# A nanobody on the helical face of a Chloroflexota hydroxylase

The target was a hydroxylase from Chloroflexota, or possibly one domain of it.

Target sequence: MTNERSLDEKLLEEGADWIAEMVSEELGGFIPSELCDLVMQAELKIRTETGDLLMDHDSMAERIMEIFIADPEVPTQDGAVSAFIVREILHWEDEFRSMAGHPRRVRG

Starting nanobody: EVQLVESGGGLVQPGRSLTLSCAASGFTISDYIMGWYRQAPGKQRELVAAIYRSYPFYADSVKGRFTISRDNAKNSIYLQMNSLRPEDTALYYCAARPRSSPDFYWGQGTQVTVSS

Computed backbone of the complex, before any changes:
Amino acid sequence: MTNERSLDEKLLEEGADWIAEMVSEELGGFIPSELCDLVMQAELKIRTETGDLLMDHDSMAERIMEIFIADPEVPTQDGAVSAFIVREILHWEDEFRSMAGHPRRVRG
Amino acid sequence: EVQLVESGGGLVQPGRSLTLSCAASGFTISDYIMGWYRQAPGKQRELVAAIYRSYPFYADSVKGRFTISRDNAKNSIYLQMNSLRPEDTALYYCAARPRSSPDFYWGQGTQVTVSS
Repeated sequence: MTNERSLDEKLLEEGADWIAEMVSEELGGFIPSELCDLVMQAELKIRTETGDLLMDHDSMAERIMEIFIADPEVPTQDGAVSAFIVREILHWEDEFRSMAGHPRRVRG
Repeated sequence: EVQLVESGGGLVQPGRSLTLSCAASGFTISDYIMGWYRQAPGKQRELVAAIYRSYPFYADSVKGRFTISRDNAKNSIYLQMNSLRPEDTALYYCAARPRSSPDFYWGQGTQVTVSS
């Protein structure tokens, strides 16, 4: 079986640094591209497992934070990673997808 | 009336440079995501470079060779294309999109042909 990367994986790889730059600029602080990768990987997992390709950003951020809070390697307690930051990453991911010609529709 | 007008295309030899220009009218580019797209015959239109405020994005195929810039005073964007290759041959379009909008405004395109 030939294993090829999905379109979503290619888009995430190509856009991750730009997304991190945009979120960092908007928040007035440094957001590493590694956090953007973690958010987008969790998002892909959630959409795949639920089958809900239209899940809105607020609901998605809430589910991603549940995963992150349970992960001791993610610093959620002191506000370094929050639902607000996760939502901004999801927003800029969708901006990048639209710019790249592969928009995704979400509810709301 | 919104318009985007590209210029600067032409026929050039491989390894040479071109600068494309796009003048916008009917809106102010400062808060738009501005971009350059290209379409070769028989292929889908693809993103080449984009800029929002001072933050550029480049497709992997052009990183290190192309530079997008904006001049808000002239309401224009530019694409400096260095080290041109035959595979850069395409019709190049200027595009503008308001943040968080599905809608694009498109220019008419300017032809770039890279050939010996």

The structures and effects described here are a model's predictions, plausible but untested by experiment. Residues are numbered sequentially along each chain, not by an antibody scheme.

The starting binder lay against helices bearing both hydrophobic and acidic side chains. Its Ile33, Leu47, Ala50 and Phe57 surrounded target Met99, whose backbone accepted a hydrogen bond from framework Tyr37. CDR2 covered target Trp18, Met22 and Trp92, while two CDR3 arginines paired with target Glu26 and Glu95. This design was the first running best.

## Round 1: F57N

Binder Phe57, in CDR2, rested against target Glu14, Trp18, Phe96 and Met99. With F57N, the binder was predicted to hold the target far more loosely. No reliable pose emerged, probably because a small polar amide cannot replace a ring on this largely hydrophobic patch.

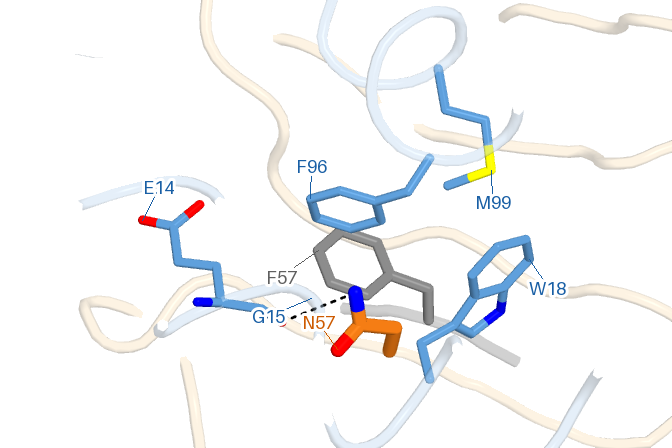
F57N, with the old side chain in gray, the new one in orange, and target residues including Trp18, Phe96 and Met99 in blue. These views use one predicted model apiece and draw its polar contacts as dashes; a bond that most other predictions lack is treated as absent in the text.

## Round 2: F57L

F57L put leucine in place of the same ring, beside target Trp18 and Phe96. In the model, it appeared to impair binding severely. The binder's placement became uncertain, suggesting that hydrophobicity alone was insufficient here.

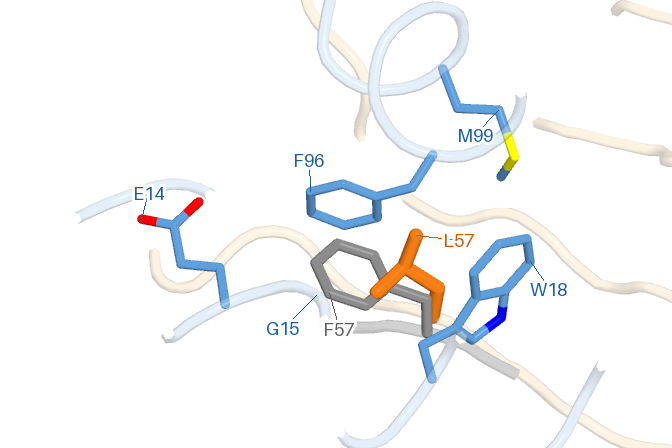
F57L beside target Glu14, Trp18, Phe96 and Met99.

## Round 3: Y52L

Binder Tyr52 lay against target Met22 and Trp92. The Y52L variant was predicted to bind much less tightly than the running best. It could not be placed with confidence; leucine may have lacked the reach and flat face to cover both residues.

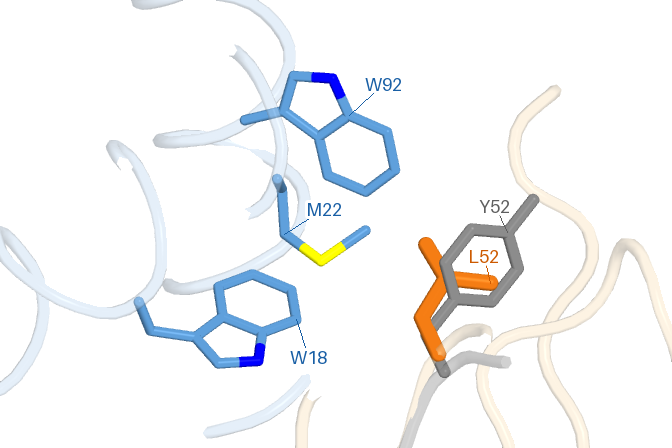
Y52L beside target Trp18, Met22 and Trp92.

## Round 4: Y52I

Y52I exchanged that tyrosine, the neighbor of target Met22 and Trp92, for isoleucine. By the model's reckoning, this was a far weaker binder than the running best. Its pose was also unresolved, pointing to the missing ring more than to the branching of its replacement.

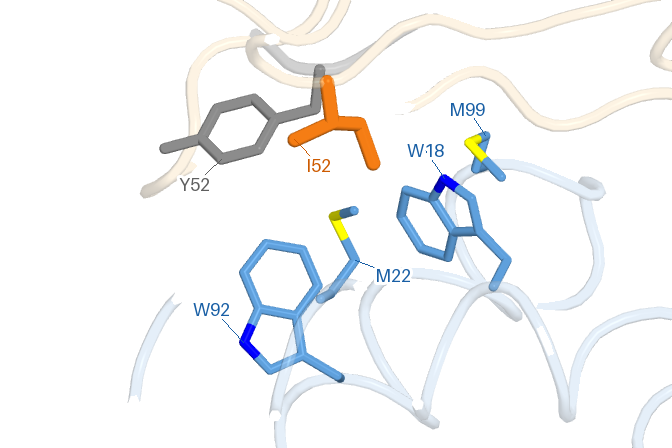
Y52I laid onto the earlier design's pose, with target Trp18, Met22, Trp92 and Met99.

## Round 5: A50R

The methyl group of binder Ala50 touched target Met99. Compared with the running best, the binder carrying A50R showed a large loss of predicted affinity. No dependable complex resulted, and a long, charged side chain probably crowded the space around the methionine.

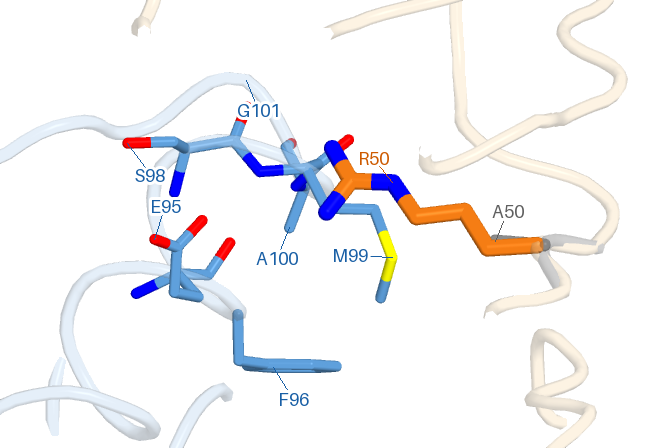
A50R laid onto the earlier design's pose, near target Glu95, Phe96, Met99 and Ala100.

## Round 6: R53F

Binder Arg53 only grazed target Glu25. With R53F, binding was predicted to be far looser. The model settled on no clear pose. So slight an original contact does not explain the result, although a positive charge may have suited the acidic surroundings.

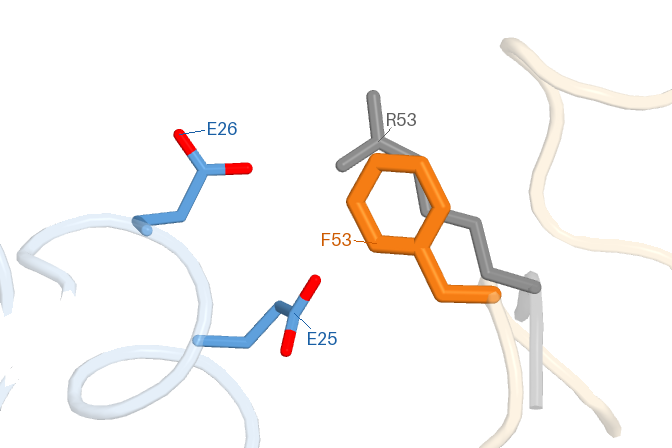
R53F beside target Glu25 and Glu26.

## Round 7: F57M

F57M substituted a flexible thioether for the ring that met target Trp18, Phe96 and Met99. The change appeared to weaken modelled binding greatly. The pose was again doubtful, consistent with a need for a rigid aromatic face.

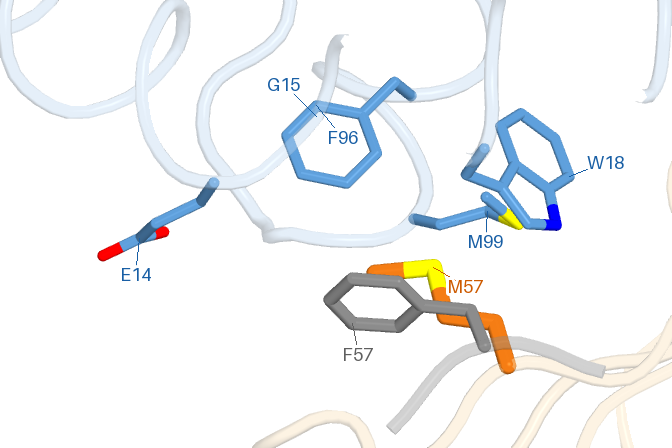
F57M beside target Glu14, Trp18, Phe96 and Met99.

## Round 8: F57H

F57H offered the same target patch a smaller, more polar ring. This variant was expected to bind less tightly than the running best. It too lacked a reliable pose, but the setback was milder than with asparagine, leucine or methionine, perhaps because histidine is flat and aromatic.

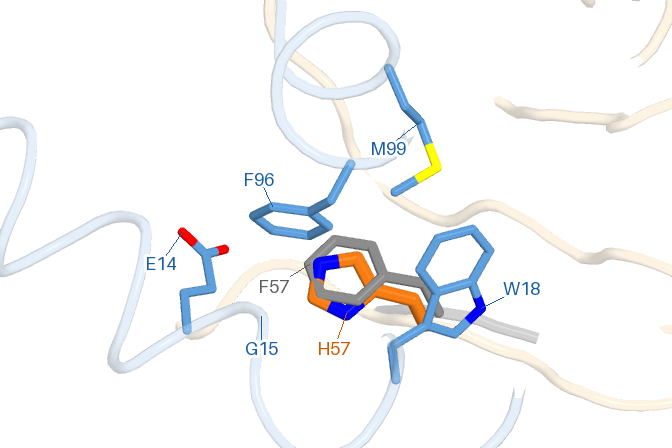
F57H beside target Glu14, Trp18, Phe96 and Met99.

## Round 9: Y55G

Binder Tyr55 lay across target Glu21, Met22 and Glu25, hydrogen-bonding to Glu25 and, through its backbone, to Trp18. The model rated Y55G a much weaker binder than the running best. No trustworthy pose remained; glycine may have removed packing while making CDR2 too flexible.

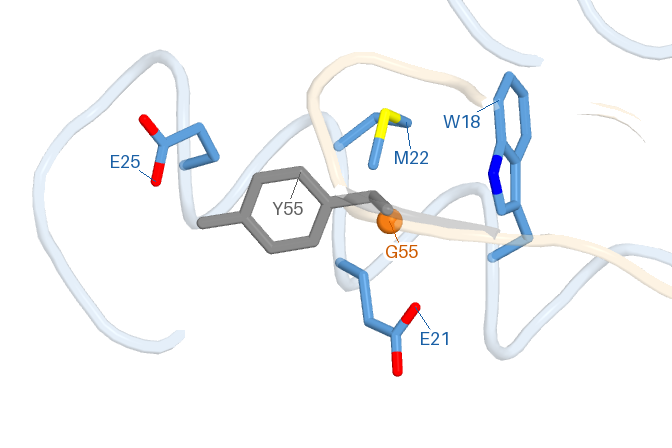
Y55G laid onto the earlier design's pose, with target Trp18, Glu21, Met22 and Glu25.

## Round 10: R99F

Binder Arg99, in CDR3, formed a salt bridge with target Glu26 and leaned on Trp92. Relative to the running best, R99F brought a loss of computed affinity. Its contacts could not be assigned confidently. Possibly the site called for a side chain capable of polar interactions.

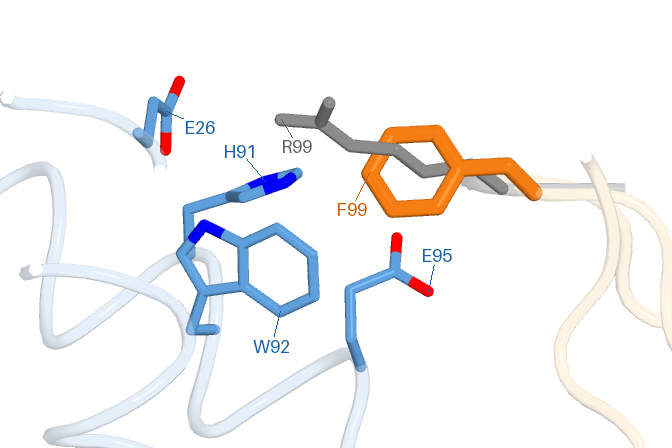
R99F beside target Glu26, His91, Trp92 and Glu95.

## Round 11: Y55A

Y55A trimmed the tyrosine spanning target Glu21, Met22 and Glu25 to a methyl group. The binder was predicted to hold the target more tightly, and it became the running best.

Ala55 kept the backbone hydrogen bond to target Trp18 and the contact with Glu21, while binder Ser54 gained a hydrogen bond to target Glu25. Removing the ring may have let the serine approach, without the looseness of glycine.

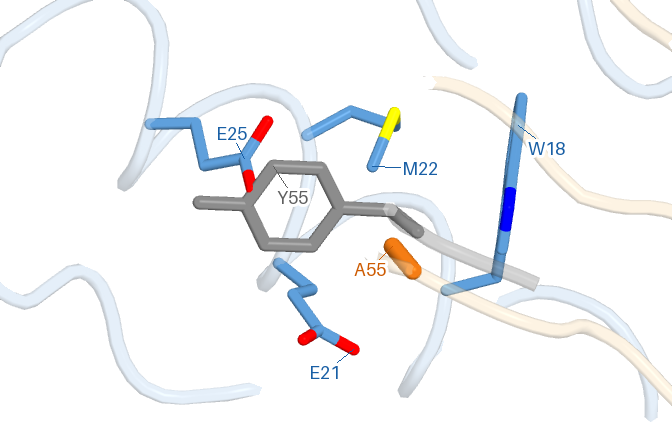
Y55A beside target Trp18, Glu21, Met22 and Glu25.

## Round 12: Y52W

With Y55A carried forward, Y52W enlarged the ring facing target Met22 and Trp92. In the model, this appeared to impair binding. Trp52 touched both residues, but binder Arg97 lost its hydrogen bond to the backbone of target Glu95. An aromatic ring seemingly preserved local packing, while its extra bulk may have shifted the binder.

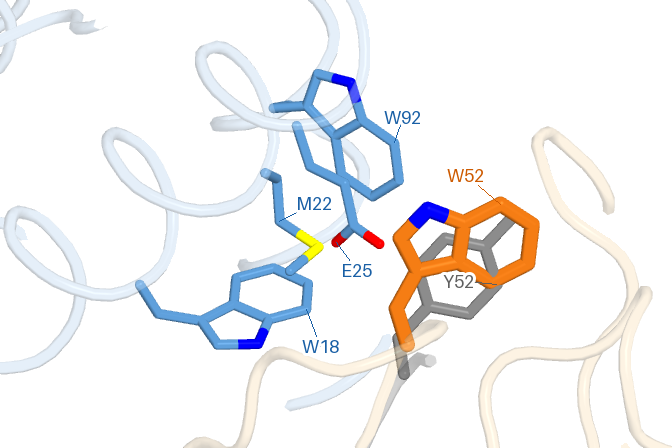
Y52W beside target Trp18, Met22, Glu25 and Trp92.

## Round 13: R97K

Binder Arg97 engaged target Glu95 through a salt bridge and a hydrogen bond to its backbone. The R97K variant was predicted to bind more tightly than the running best, and the change was kept alongside Y55A.

Lys97 retained the salt bridge and touched target Ser98, but lacked the backbone bond. Binder Leu47 and Asp60 also lost packing against target Ala100 and Glu14, respectively, and binder Arg99 lost a hydrogen bond to target His91. These contacts do not readily explain the gain.

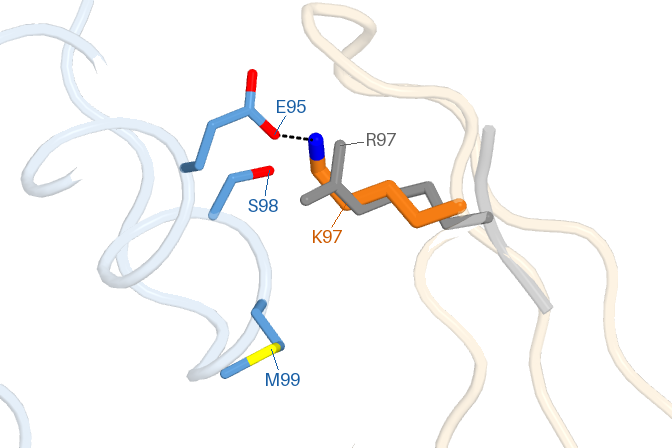
R97K beside target Glu95, Ser98 and Met99.

## Round 14: R99E

R99E reversed the charge of the binder residue that paired with target Glu26 and rested on Trp92. By the model's reckoning, the variant was a stronger binder, and it became the running best.

Binder Glu99 hydrogen-bonded to target His91 and lay against Trp92 and Glu95. Binder Arg53 took over the salt bridge to target Glu26 and reached Met22, while binder Leu47 regained target Ala100. This exchange of partners probably explains how an acid could suit an already acidic surface.

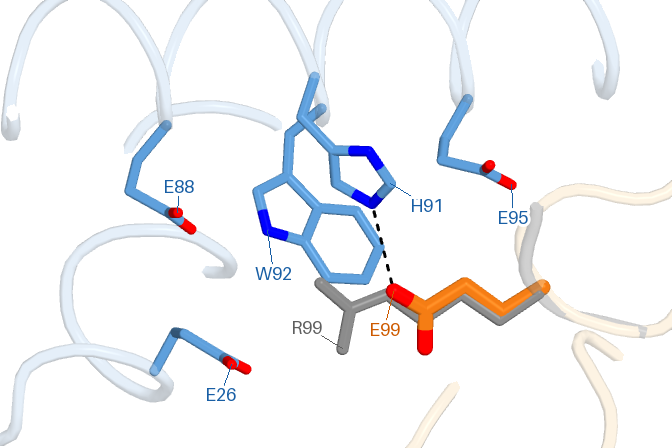
R99E beside target Glu26, Glu88, His91, Trp92 and Glu95.

## Round 15: I33R

Binder Ile33, in CDR1, flanked target Met99. Against the running best, the binder carrying I33R showed a steep fall in predicted affinity. Arg33 touched target Trp92 and Met99 and formed a salt bridge with Glu95. However, binder Glu99 lost target His91 and Trp92, and binder Ala55 lost target Met22. The new ion pair apparently cost more than it supplied.

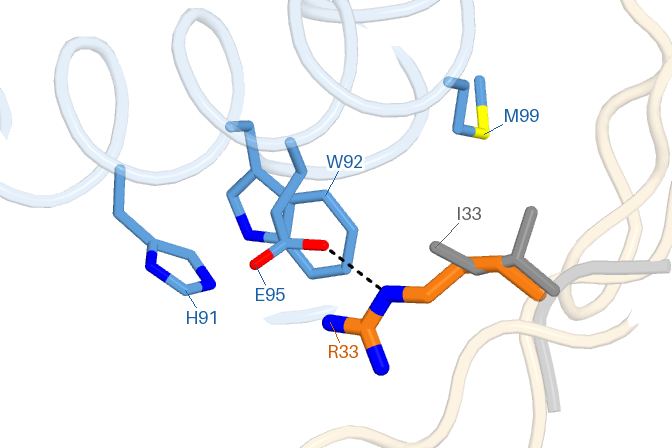
I33R beside target His91, Trp92, Glu95 and Met99.

## Round 16: A55W

In the running best, Ala55 touched target Glu21 and Met22, with its backbone bonded to Trp18. With A55W, binding was predicted to be far looser. Trp55 kept those contacts and added target Glu25, but binder Ser54 lost its hydrogen bond to that glutamate. Binder Arg53 left target Met22, and binder Asp60 lost its backbone bond to target Glu14. The bulky indole probably displaced its neighbors.

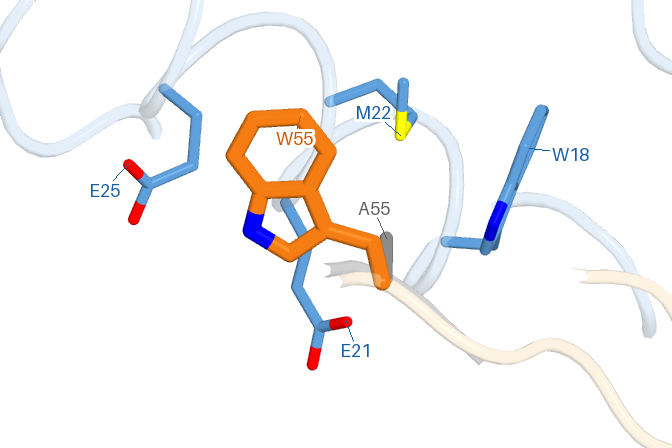
A55W beside target Trp18, Glu21, Met22 and Glu25.

## Round 17: K97F

Binder Lys97 paired with target Glu95 and touched Ser98. K97F appeared to impair modelled binding severely. Phe97 met target Met99 instead, while binder Arg53 and Ala55 lost target Met22 and binder Asp60 lost its backbone bond to target Glu14. The salt bridge, which both arginine and lysine provided, probably helped anchor the binder.

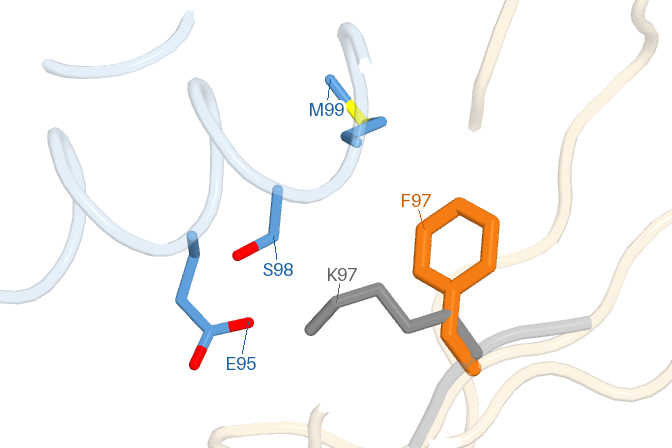
K97F beside target Glu95, Ser98 and Met99.

## Round 18: A55G

A55G removed the methyl group lying against target Glu21 and Met22. The variant was predicted to bind far less tightly than the running best. Gly55 made no consistent contact with the target. Binder Arg53 and Lys97 lost packing against target Met22 and Ser98, respectively, and binder Ser100 lost a hydrogen bond to target Glu95. As with Y55G, a more flexible loop was a plausible cause.

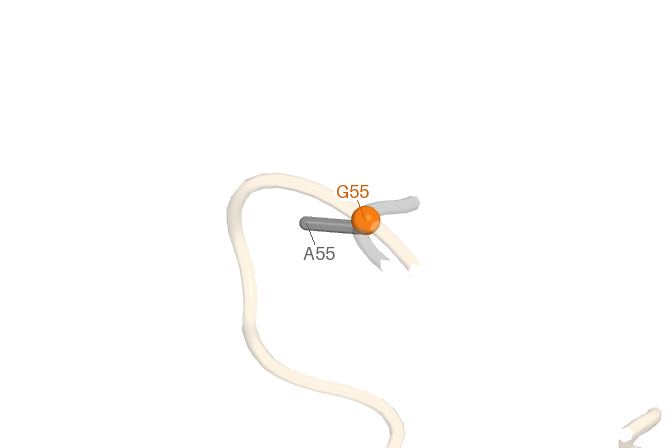
A55G, with the old binder laid onto the new pose and no target residue near enough to draw.

## The design carrying Y55A, R97K and R99E

The best design of the series carried Y55A, R97K and R99E. It was predicted to bind far better than the start, with moderate confidence in the modelled interface.

Final sequence: EVQLVESGGGLVQPGRSLTLSCAASGFTISDYIMGWYRQAPGKQRELVAAIYRSAPFYADSVKGRFTISRDNAKNSIYLQMNSLRPEDTALYYCAAKPESSPDFYWGQGTQVTVSS

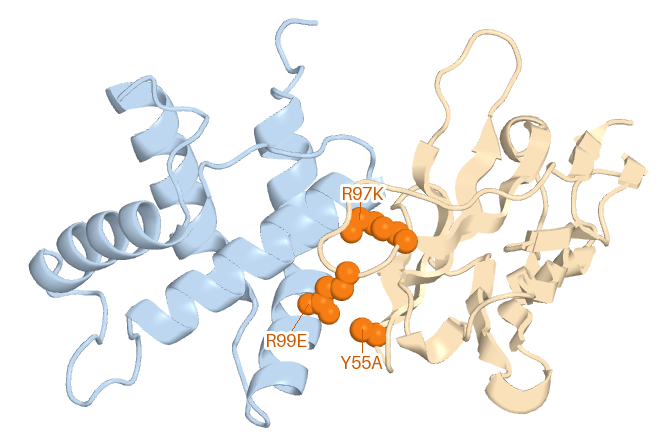
The final complex, with the target in pale blue, the binder in pale orange, and the Y55A, R97K and R99E side chains as orange spheres.

## What this target wants from a binder

The predictions favored a hydrophobic center, with binder Ile33, Leu47, Ala50 and Phe57 around target Met99. Phe57 also covered target Trp18 and Phe96, and binder Tyr52 covered target Met22 and Trp92. Both rings outranked every replacement tried. At binder position 55, alanine was favored, apparently providing some packing while leaving Ser54 room to reach target Glu25.

Around this center, the predictions favored specific polar pairs: binder Lys97 and Ser100 with target Glu95, binder Arg53 with target Glu26, and binder Glu99 with target His91. Where a charge sat seemed to matter more than how positive the binder was overall.

On the binder, they argued against arginine at 33 or 50, nonaromatic residues at 52 or 57, tryptophan at 52, histidine at 57, glycine or a large ring at 55, and phenylalanine in place of the charged residues at 53, 97 and 99.